Engineer: The target is a HicA-related toxin-antitoxin protein from Hyphomicrobiales, possibly just one domain of it. Where does our nanobody sit?

Analyst: Mainly against a loop, with further contacts on the C-terminal tail. All structures here are computed, and each change in binding is a prediction model's rating of the interface, not a measurement.

Engineer: The target sequence: MPLPGEDAGAPVPMSSKRLEKMRTNPRNDWTIEDIVKVCRDLGMNCHRPSSGSHYTVSSGFLVGALTVPYKRPIKPVYIRQLVSLADAHVRASSGGAGE

The starting nanobody: QVQLQESGGGLVQPGGSLRLSCAASGSISRINVMGWYRQTPGNQRELVATITSDGNIYYADSLKGRFTISRENAENTVYLQMNSLKPEDTAIYYCKYETVGRWSPGPSYWGQGTQVTVSS

This is the structural model for those sequences.
Amino acid sequence: MPLPGEDAGAPVPMSSKRLEKMRTNPRNDWTIEDIVKVCRDLGMNCHRPSSGSHYTVSSGFLVGALTVPYKRPIKPVYIRQLVSLADAHVRASSGGAGE
Amino acid sequence: QVQLQESGGGLVQPGGSLRLSCAASGSISRINVMGWYRQTPGNQRELVATITSDGNIYYADSLKGRFTISRENAENTVYLQMNSLKPEDTAIYYCKYETVGRWSPGPSYWGQGTQVTVSS
């Protein structure tokens, strides 16, 4: 699985317009592909185990992982949890610079 | 209080390899994040890689494919394997330890740094 940013040009600020849409409308018809795209944009890990019906989402700055069943549509509780994890990821990635 | 001891830096030719080590001691939290940062004169420290106590990893985009972070939890030690080194990798490499990675920032600690110089 390619690492985030393997096809990178200039550094891109950690942001995701899709995440912002998820924050404002977690009840929308979100799919696991949407979650994968958010993870790619932010440099988060998104992994499907070789067997099972869920994805694991995690951050290299944070202990723990979010387990997301991939059945469409993704239930709003998982979208809210993803937003929370992503916000913590962005904060943690910023806290290390410049010290 | 946590103390960090870095080792493994030095002078190496372009294309060479080095393995950095950082051992943490003191009041070690089971839930922590360790990582490597580097700094050149006149610049801010830049992230290289992080690894959490449960194995979650992040690499900075510019360094992917050449560097590998790993850790040994029984020893509270983090490693950075640096391959295919280039002159632009010349920097002081600092180890960082942070006790809380998810909710609120806990104390963070820095090593004193180890110099890596890549020069022909």
């Amino acid at each position: 699985m390619p690492l985030p940013g393997e096809d990178a040009g200039a550094p891109v600020p950690m942001s995701s317009k899709r995440l912002e849409k998820m924050r404002t409308n977690p009840r929308n018809d979100w799919t696991i592909e949407d979650i994968v795209k958010v993870c790619r944009d932010l440099g988060m890990n998104c992994h499907r185990p070789s067997s099972g019906s869920h994805y694991t989402v995690s951050s290299g700055f944070l202990v723990g992982a979010l387990t997301v069943p991939y059945k469409r549509p993704i239930k709003p509780v998982y979208i809210r949890q993803l937003v929370s994890l992503a916000d913590a990821h962005v904060r943690a990635s910023s806290g290390g610079a410049g010290e | 209080q946590v103390q960090l001891q870095e080792s493994g830096g030095g002078l190496v030719q372009p294309g060479g390899s080095l393995r950095l080590s950082c051992a943490a001691s003191g009041s070690i939290s089971r839930i922590n994040v360790m990582g490597w940062y580097r700094q050149t004169p006149g610049n801010q420290r830049e992230l290289v890689a992080t690894i959490t106590s449960d194995g979650n990893i992040y690499y900075a985009d510019s360094l992917k494919g050449r560097f590998t972070i790993s850790r040994e939890n029984a020893e509270n030690t983090v490693y950075l394997q640096m391959n295919s080194l280039k002159p632009e990798d010349t920097a002081i490499y600092y180890c960082k330890y942070e006790t809380v990675g998810r909710w609120s920032p806990g104390p963070s600690y820095w090593g004193q740094g180890t110099q890596v110089t890549v020069s022909s």

Numbering runs sequentially along each chain, with no antibody scheme. Our first template is this starting design. What does N56D in CDR2 do?

Analyst: It is far inferior by the score. Binder N56 hydrogen-bonds to the backbone of target S59, L62 and G64, whereas the variant cannot be placed reliably. Aspartate lacks the amide's donor group and adds a charge, which probably breaks that network.

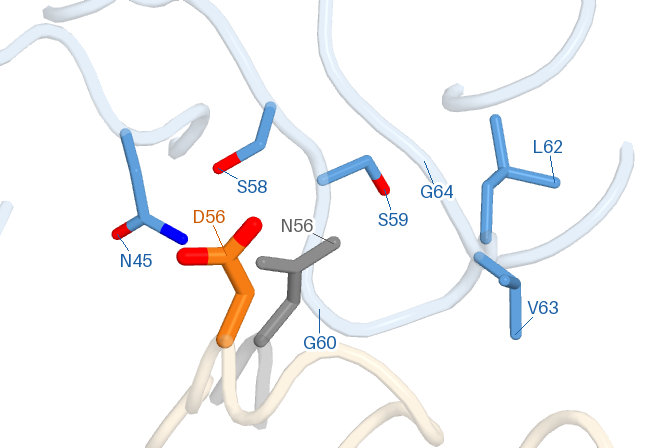
N56D laid onto the template's pose near target S59, L62 and G64, with the old side chain gray, the new one orange and the target blue. In every panel, a dashed line is a polar contact in that particular model; the text goes by what most predictions agree on, which may be fewer bonds.

Engineer: And D54G+S108T, in CDR2 and CDR3?

Analyst: The pair underperforms badly in silico, with no dependable placement. Binder D54 rests on target V63 and bonds to the G64 backbone, while binder S108 only grazes target E99. Losing the aspartate is the likelier cause, though neither mutation is isolated.

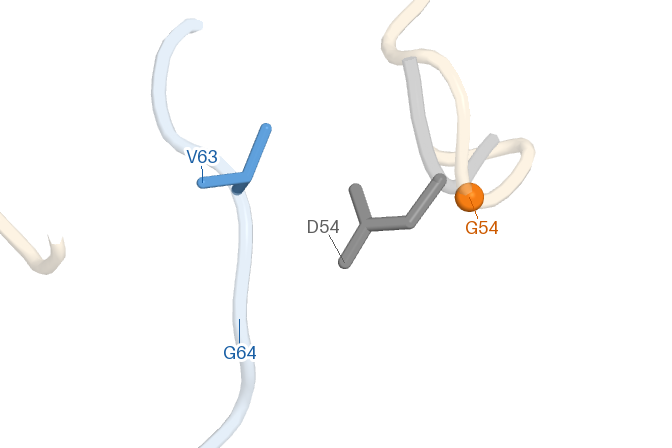
D54G beside target V63 and G64.

Engineer: What about V100S in CDR3?

Analyst: The score is essentially unchanged, so the template stays. Neither valine nor serine holds a steady target contact here. Binder W110 loses its hydrogen bond to target E99 at no apparent cost.

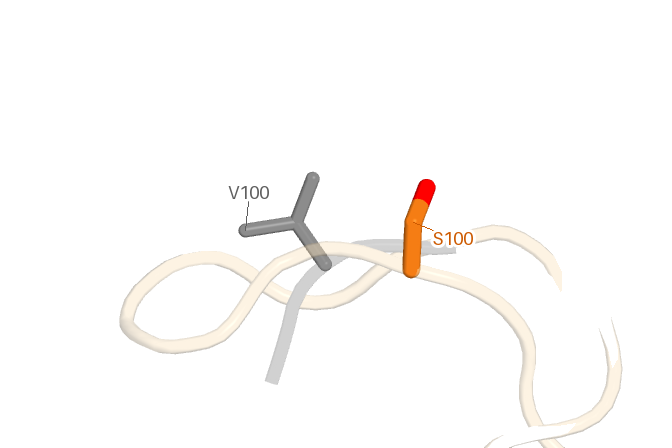
V100S, with no target residue near enough to draw.

Engineer: How does Y58R+R102D fare?

Analyst: The calculation strongly disfavors it, and its pose is uncertain. Binder Y58, in CDR2, lies against target G43, G60 and F61, a surface that plausibly suits an aromatic ring better than a flexible cation. R102 in CDR3 has no steady contact, but its charge reversal may also matter.

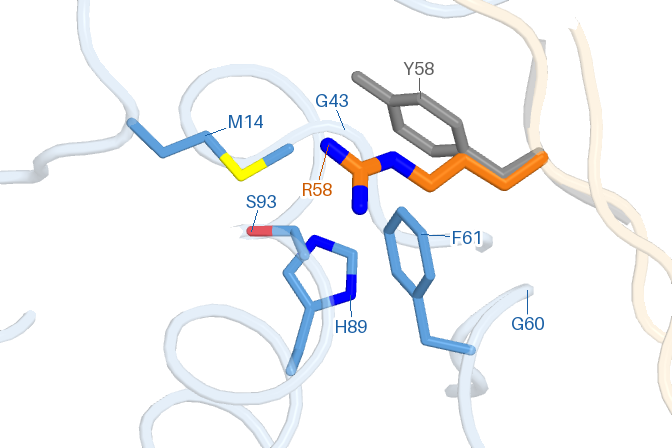
Y58R laid onto the template's pose near target G43, G60 and F61.

Engineer: And I57N+G101I?

Analyst: It is inferior by the score, without a trustworthy pose. Binder I57 bonds to target N45 through its backbone, which asparagine could also do, and G101 has no steady contact. The contacts don't explain the loss, though replacing a glycine might restrict CDR3.

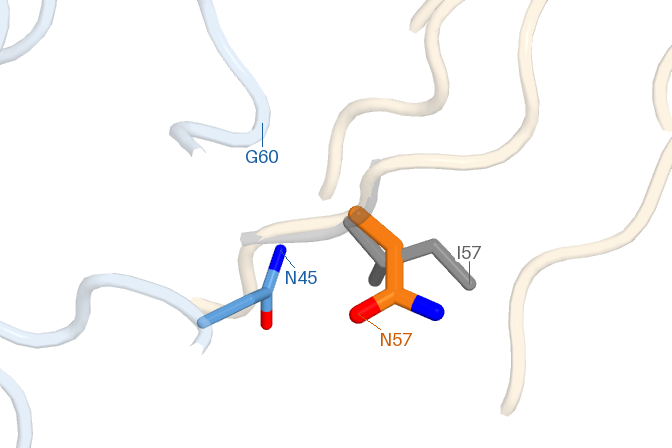
I57N near target N45 and G60.

Engineer: What happens with D54L+Y59W, both in CDR2?

Analyst: It underperforms by a wide margin, and the model cannot settle on a placement. Leucine cannot supply the side-chain hydrogen bond of binder D54 to target G64. Binder Y59 makes no lasting contact, but a bulkier tryptophan could share the blame.

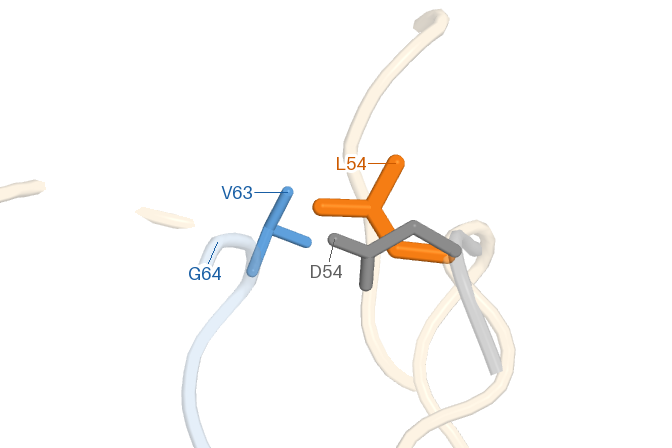
D54L laid onto the template's pose beside target V63 and G64.

Engineer: What does V100S+P105V do in CDR3?

Analyst: The calculation favors it, and it becomes the template. Neither position had a steady contact; now S100 brushes target L62 and V63, and V105 brushes L62 and A92. Binder W110 lets go of target E99. Since V100S alone is neutral, the gain probably needs P105V, perhaps because removing proline lets CDR3 settle closer.

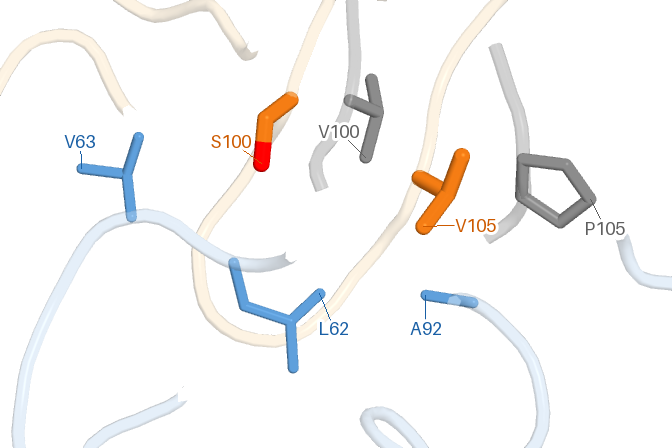
P105V and V100S near target L62, V63 and A92.

Engineer: On that template, how is S104R, also in CDR3?

Analyst: It underperforms in silico. Arginine, like serine, only skims target L62, so its charge finds no evident partner. Contact with target V63 passes from binder I31 to N32, and binder Y58 loses target G60, suggesting a disturbed fit.

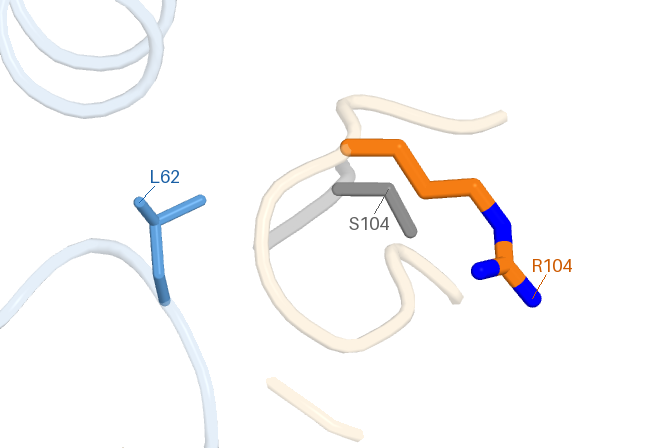
S104R beside target L62.

Engineer: And S100Y?

Analyst: That is heavily disfavored by the calculation. The light contact of binder S100 with target L62 and V63 gives way to an unreliable pose. The ring may be too large for a space that admits serine or valine.

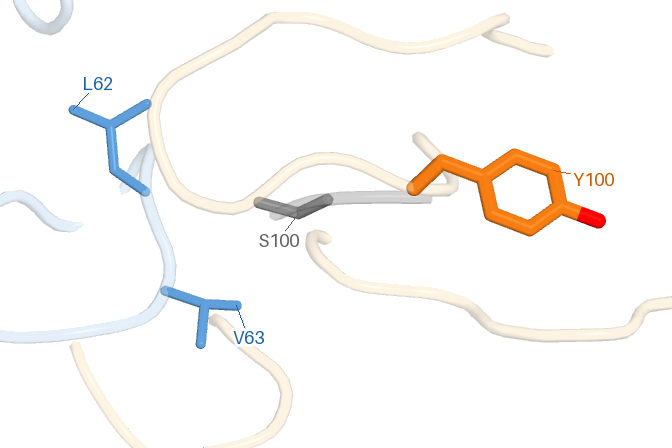
S100Y near target L62 and V63.

Engineer: Back in CDR2, what about T50N+Y58P?

Analyst: By the score it is much inferior, and no clear pose emerges. Binder T50 bonds to the target's G60 backbone and touches F61, while Y58 covers target G43, G60, F61 and H89. Proline removes that ring and constrains the backbone, but either mutation could be responsible.

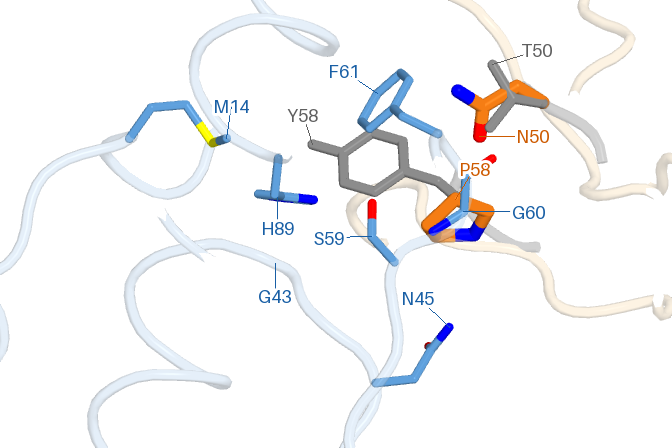
Y58P and T50N laid onto the template's pose near target G43, G60, F61 and H89.

Engineer: How does E98L, at the start of CDR3, compare?

Analyst: It underperforms severely. Binder E98 has no steady contact, and leucine makes only glancing ones with target F61 and A92, while binder Y58 loses target G60. A branched hydrophobe may fit poorly here, though these small changes hardly explain so large a drop.

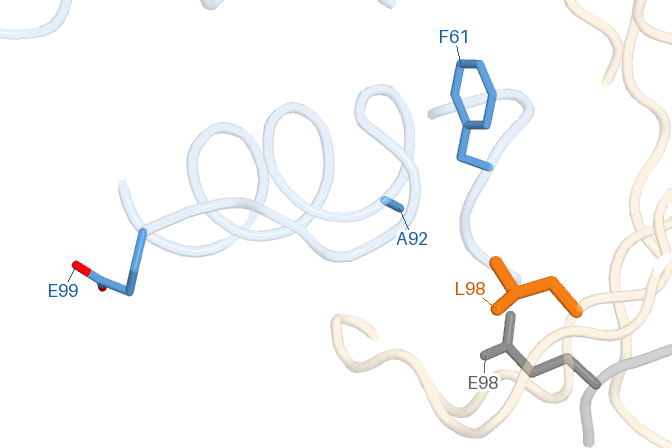
E98L near target F61, A92 and E99.

Engineer: What about W103L, further along CDR3?

Analyst: The calculation disfavors it. Binder W103 nestles against target L66 and L85, whereas leucine keeps no steady contact. The pose shifts, with binder N32 replacing I31 on target V63 and binder Q44 meeting target A8. That hydrophobic patch seems to need the reach of the larger ring.

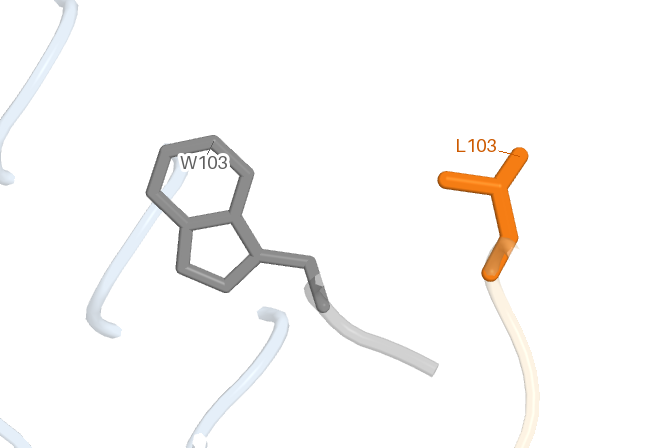
W103L with the old binder laid onto the new pose and no target residue close enough to draw.

Engineer: And I31N, in CDR1?

Analyst: It outperforms the template in silico and replaces it. Asparagine lies against target V63 just as isoleucine does, so the benefit looks indirect. Binder S100 now sits firmly on V63 and hydrogen-bonds to its backbone, and binder Y58 gains target V12.

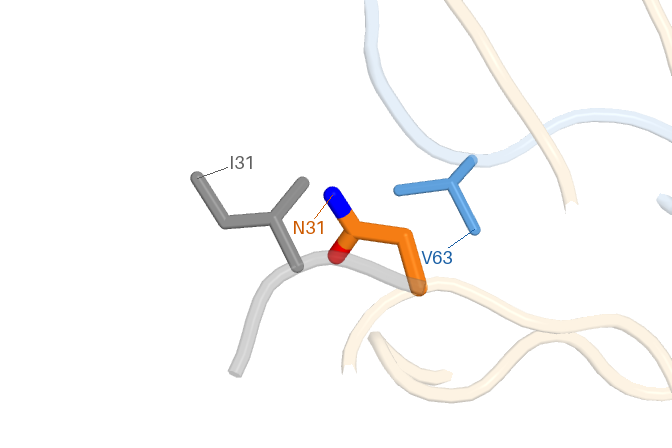
I31N beside target V63.

Engineer: What does D54A+I57A do?

Analyst: It is sharply inferior by the score. Both alanines make only faint contact, and the hydrogen bonds to target G64 and N45 from these positions vanish. Binder N56 trades its bonds to target S59 and L62 for one to S58, and binder T52 leaves target V63, although binder Y58 picks up target H89. The CDR2 network appears to loosen, through either mutation or both.

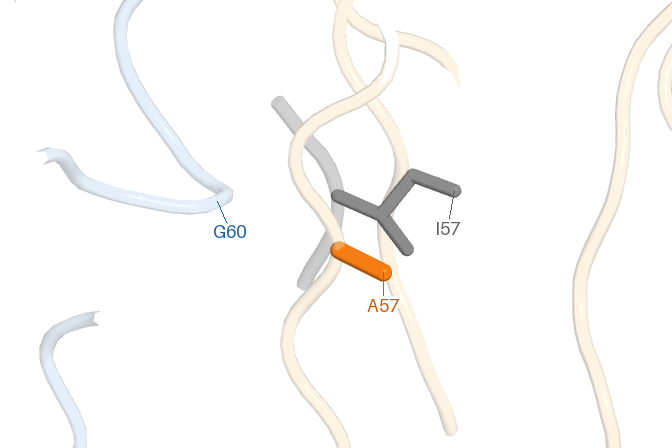
I57A near target G60.

Engineer: And S100V+S104R?

Analyst: This design underperforms the template. Valine keeps binder position 100 against target V63 but loses the hydrogen bond, and R104 again just skims target L62. Binder T52 gains target F61, while binder W110 loses target G96. S104R is unfavorable alone on the previous template, so the valine's share is unclear.

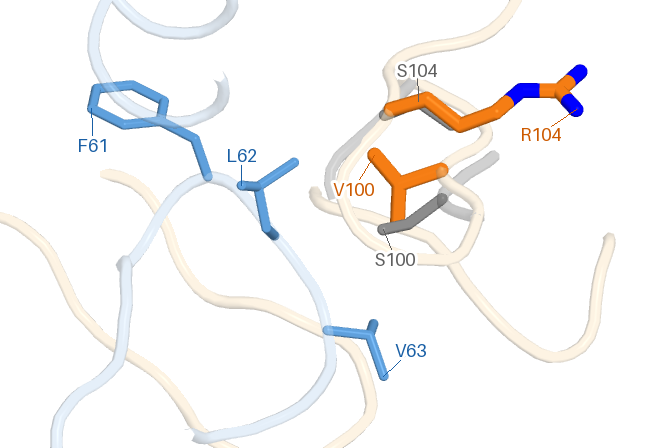
S100V and S104R near target F61, L62 and V63.

Engineer: How about T50D?

Analyst: The calculation disfavors it by a large margin and yields no credible pose. Binder T50 offers a hydroxyl to the target's G60 backbone and a methyl group beside F61. Aspartate has neither, and probably buries a charge against that ring.

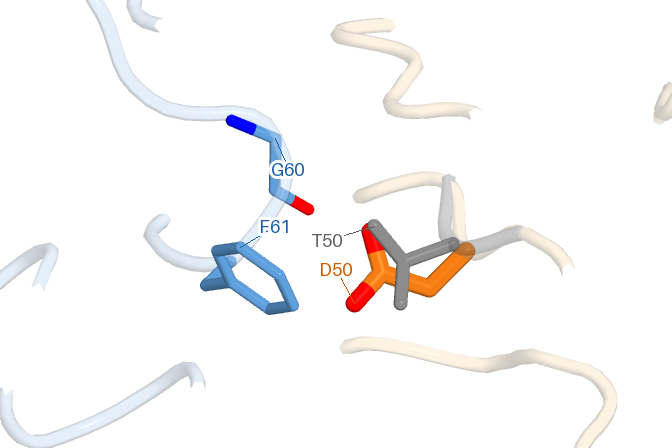
T50D laid onto the template's pose beside target G60 and F61.

Engineer: And E98R?

Analyst: It is superior by the score and is carried forward. Where glutamate has no steady contact, arginine hydrogen-bonds to the backbone of target A92, and binder V105 settles against that same residue. A long donor side chain plausibly suits the carbonyls near this helix's end, which neither glutamate nor leucine can serve.

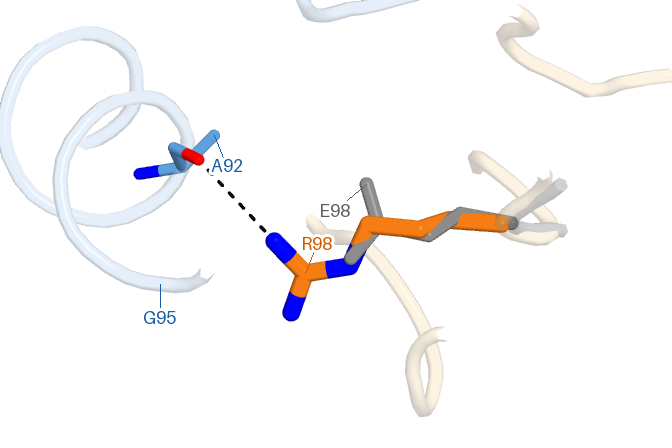
E98R near target A92 and G95.

Engineer: Which design is best overall?

Analyst: The one carrying I31N+E98R+V100S+P105V, which far outperforms the start in silico and has a confidently predicted interface: QVQLQESGGGLVQPGGSLRLSCAASGSISRNNVMGWYRQTPGNQRELVATITSDGNIYYADSLKGRFTISRENAENTVYLQMNSLKPEDTAIYYCKYRTSGRWSVGPSYWGQGTQVTVSS

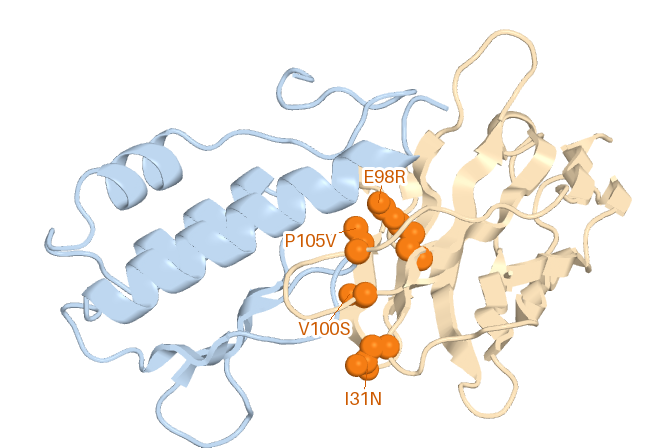
The final complex, with the target pale blue, the binder pale orange and side chains that differ from the start as orange spheres.

Engineer: So what does this target want from a binder?

Analyst: The predictions favor hydrogen bonds to the backbone of its S59–A65 loop. In the binder, that means threonine at 50, a neutral amide at 56 and, on evidence from paired mutations, aspartate at 54. Binder V33, L47 and the aromatic Y58 surround target F61, while N31, T52 and a small, polar S100 meet target V63.

On the target's helix, they favor a large ring at binder 103, which finally lies across Q81, S84, L85 and A88, with arginine at binder 98 and valine at 105 engaging target A92. They disfavor aspartate at binder 50 or 56, a bulky ring at 100, leucine at 98 or 103, and arginine at 104. Every design that alters the CDR2 contact residues fares worse, and the predicted gains come from CDR1 and CDR3.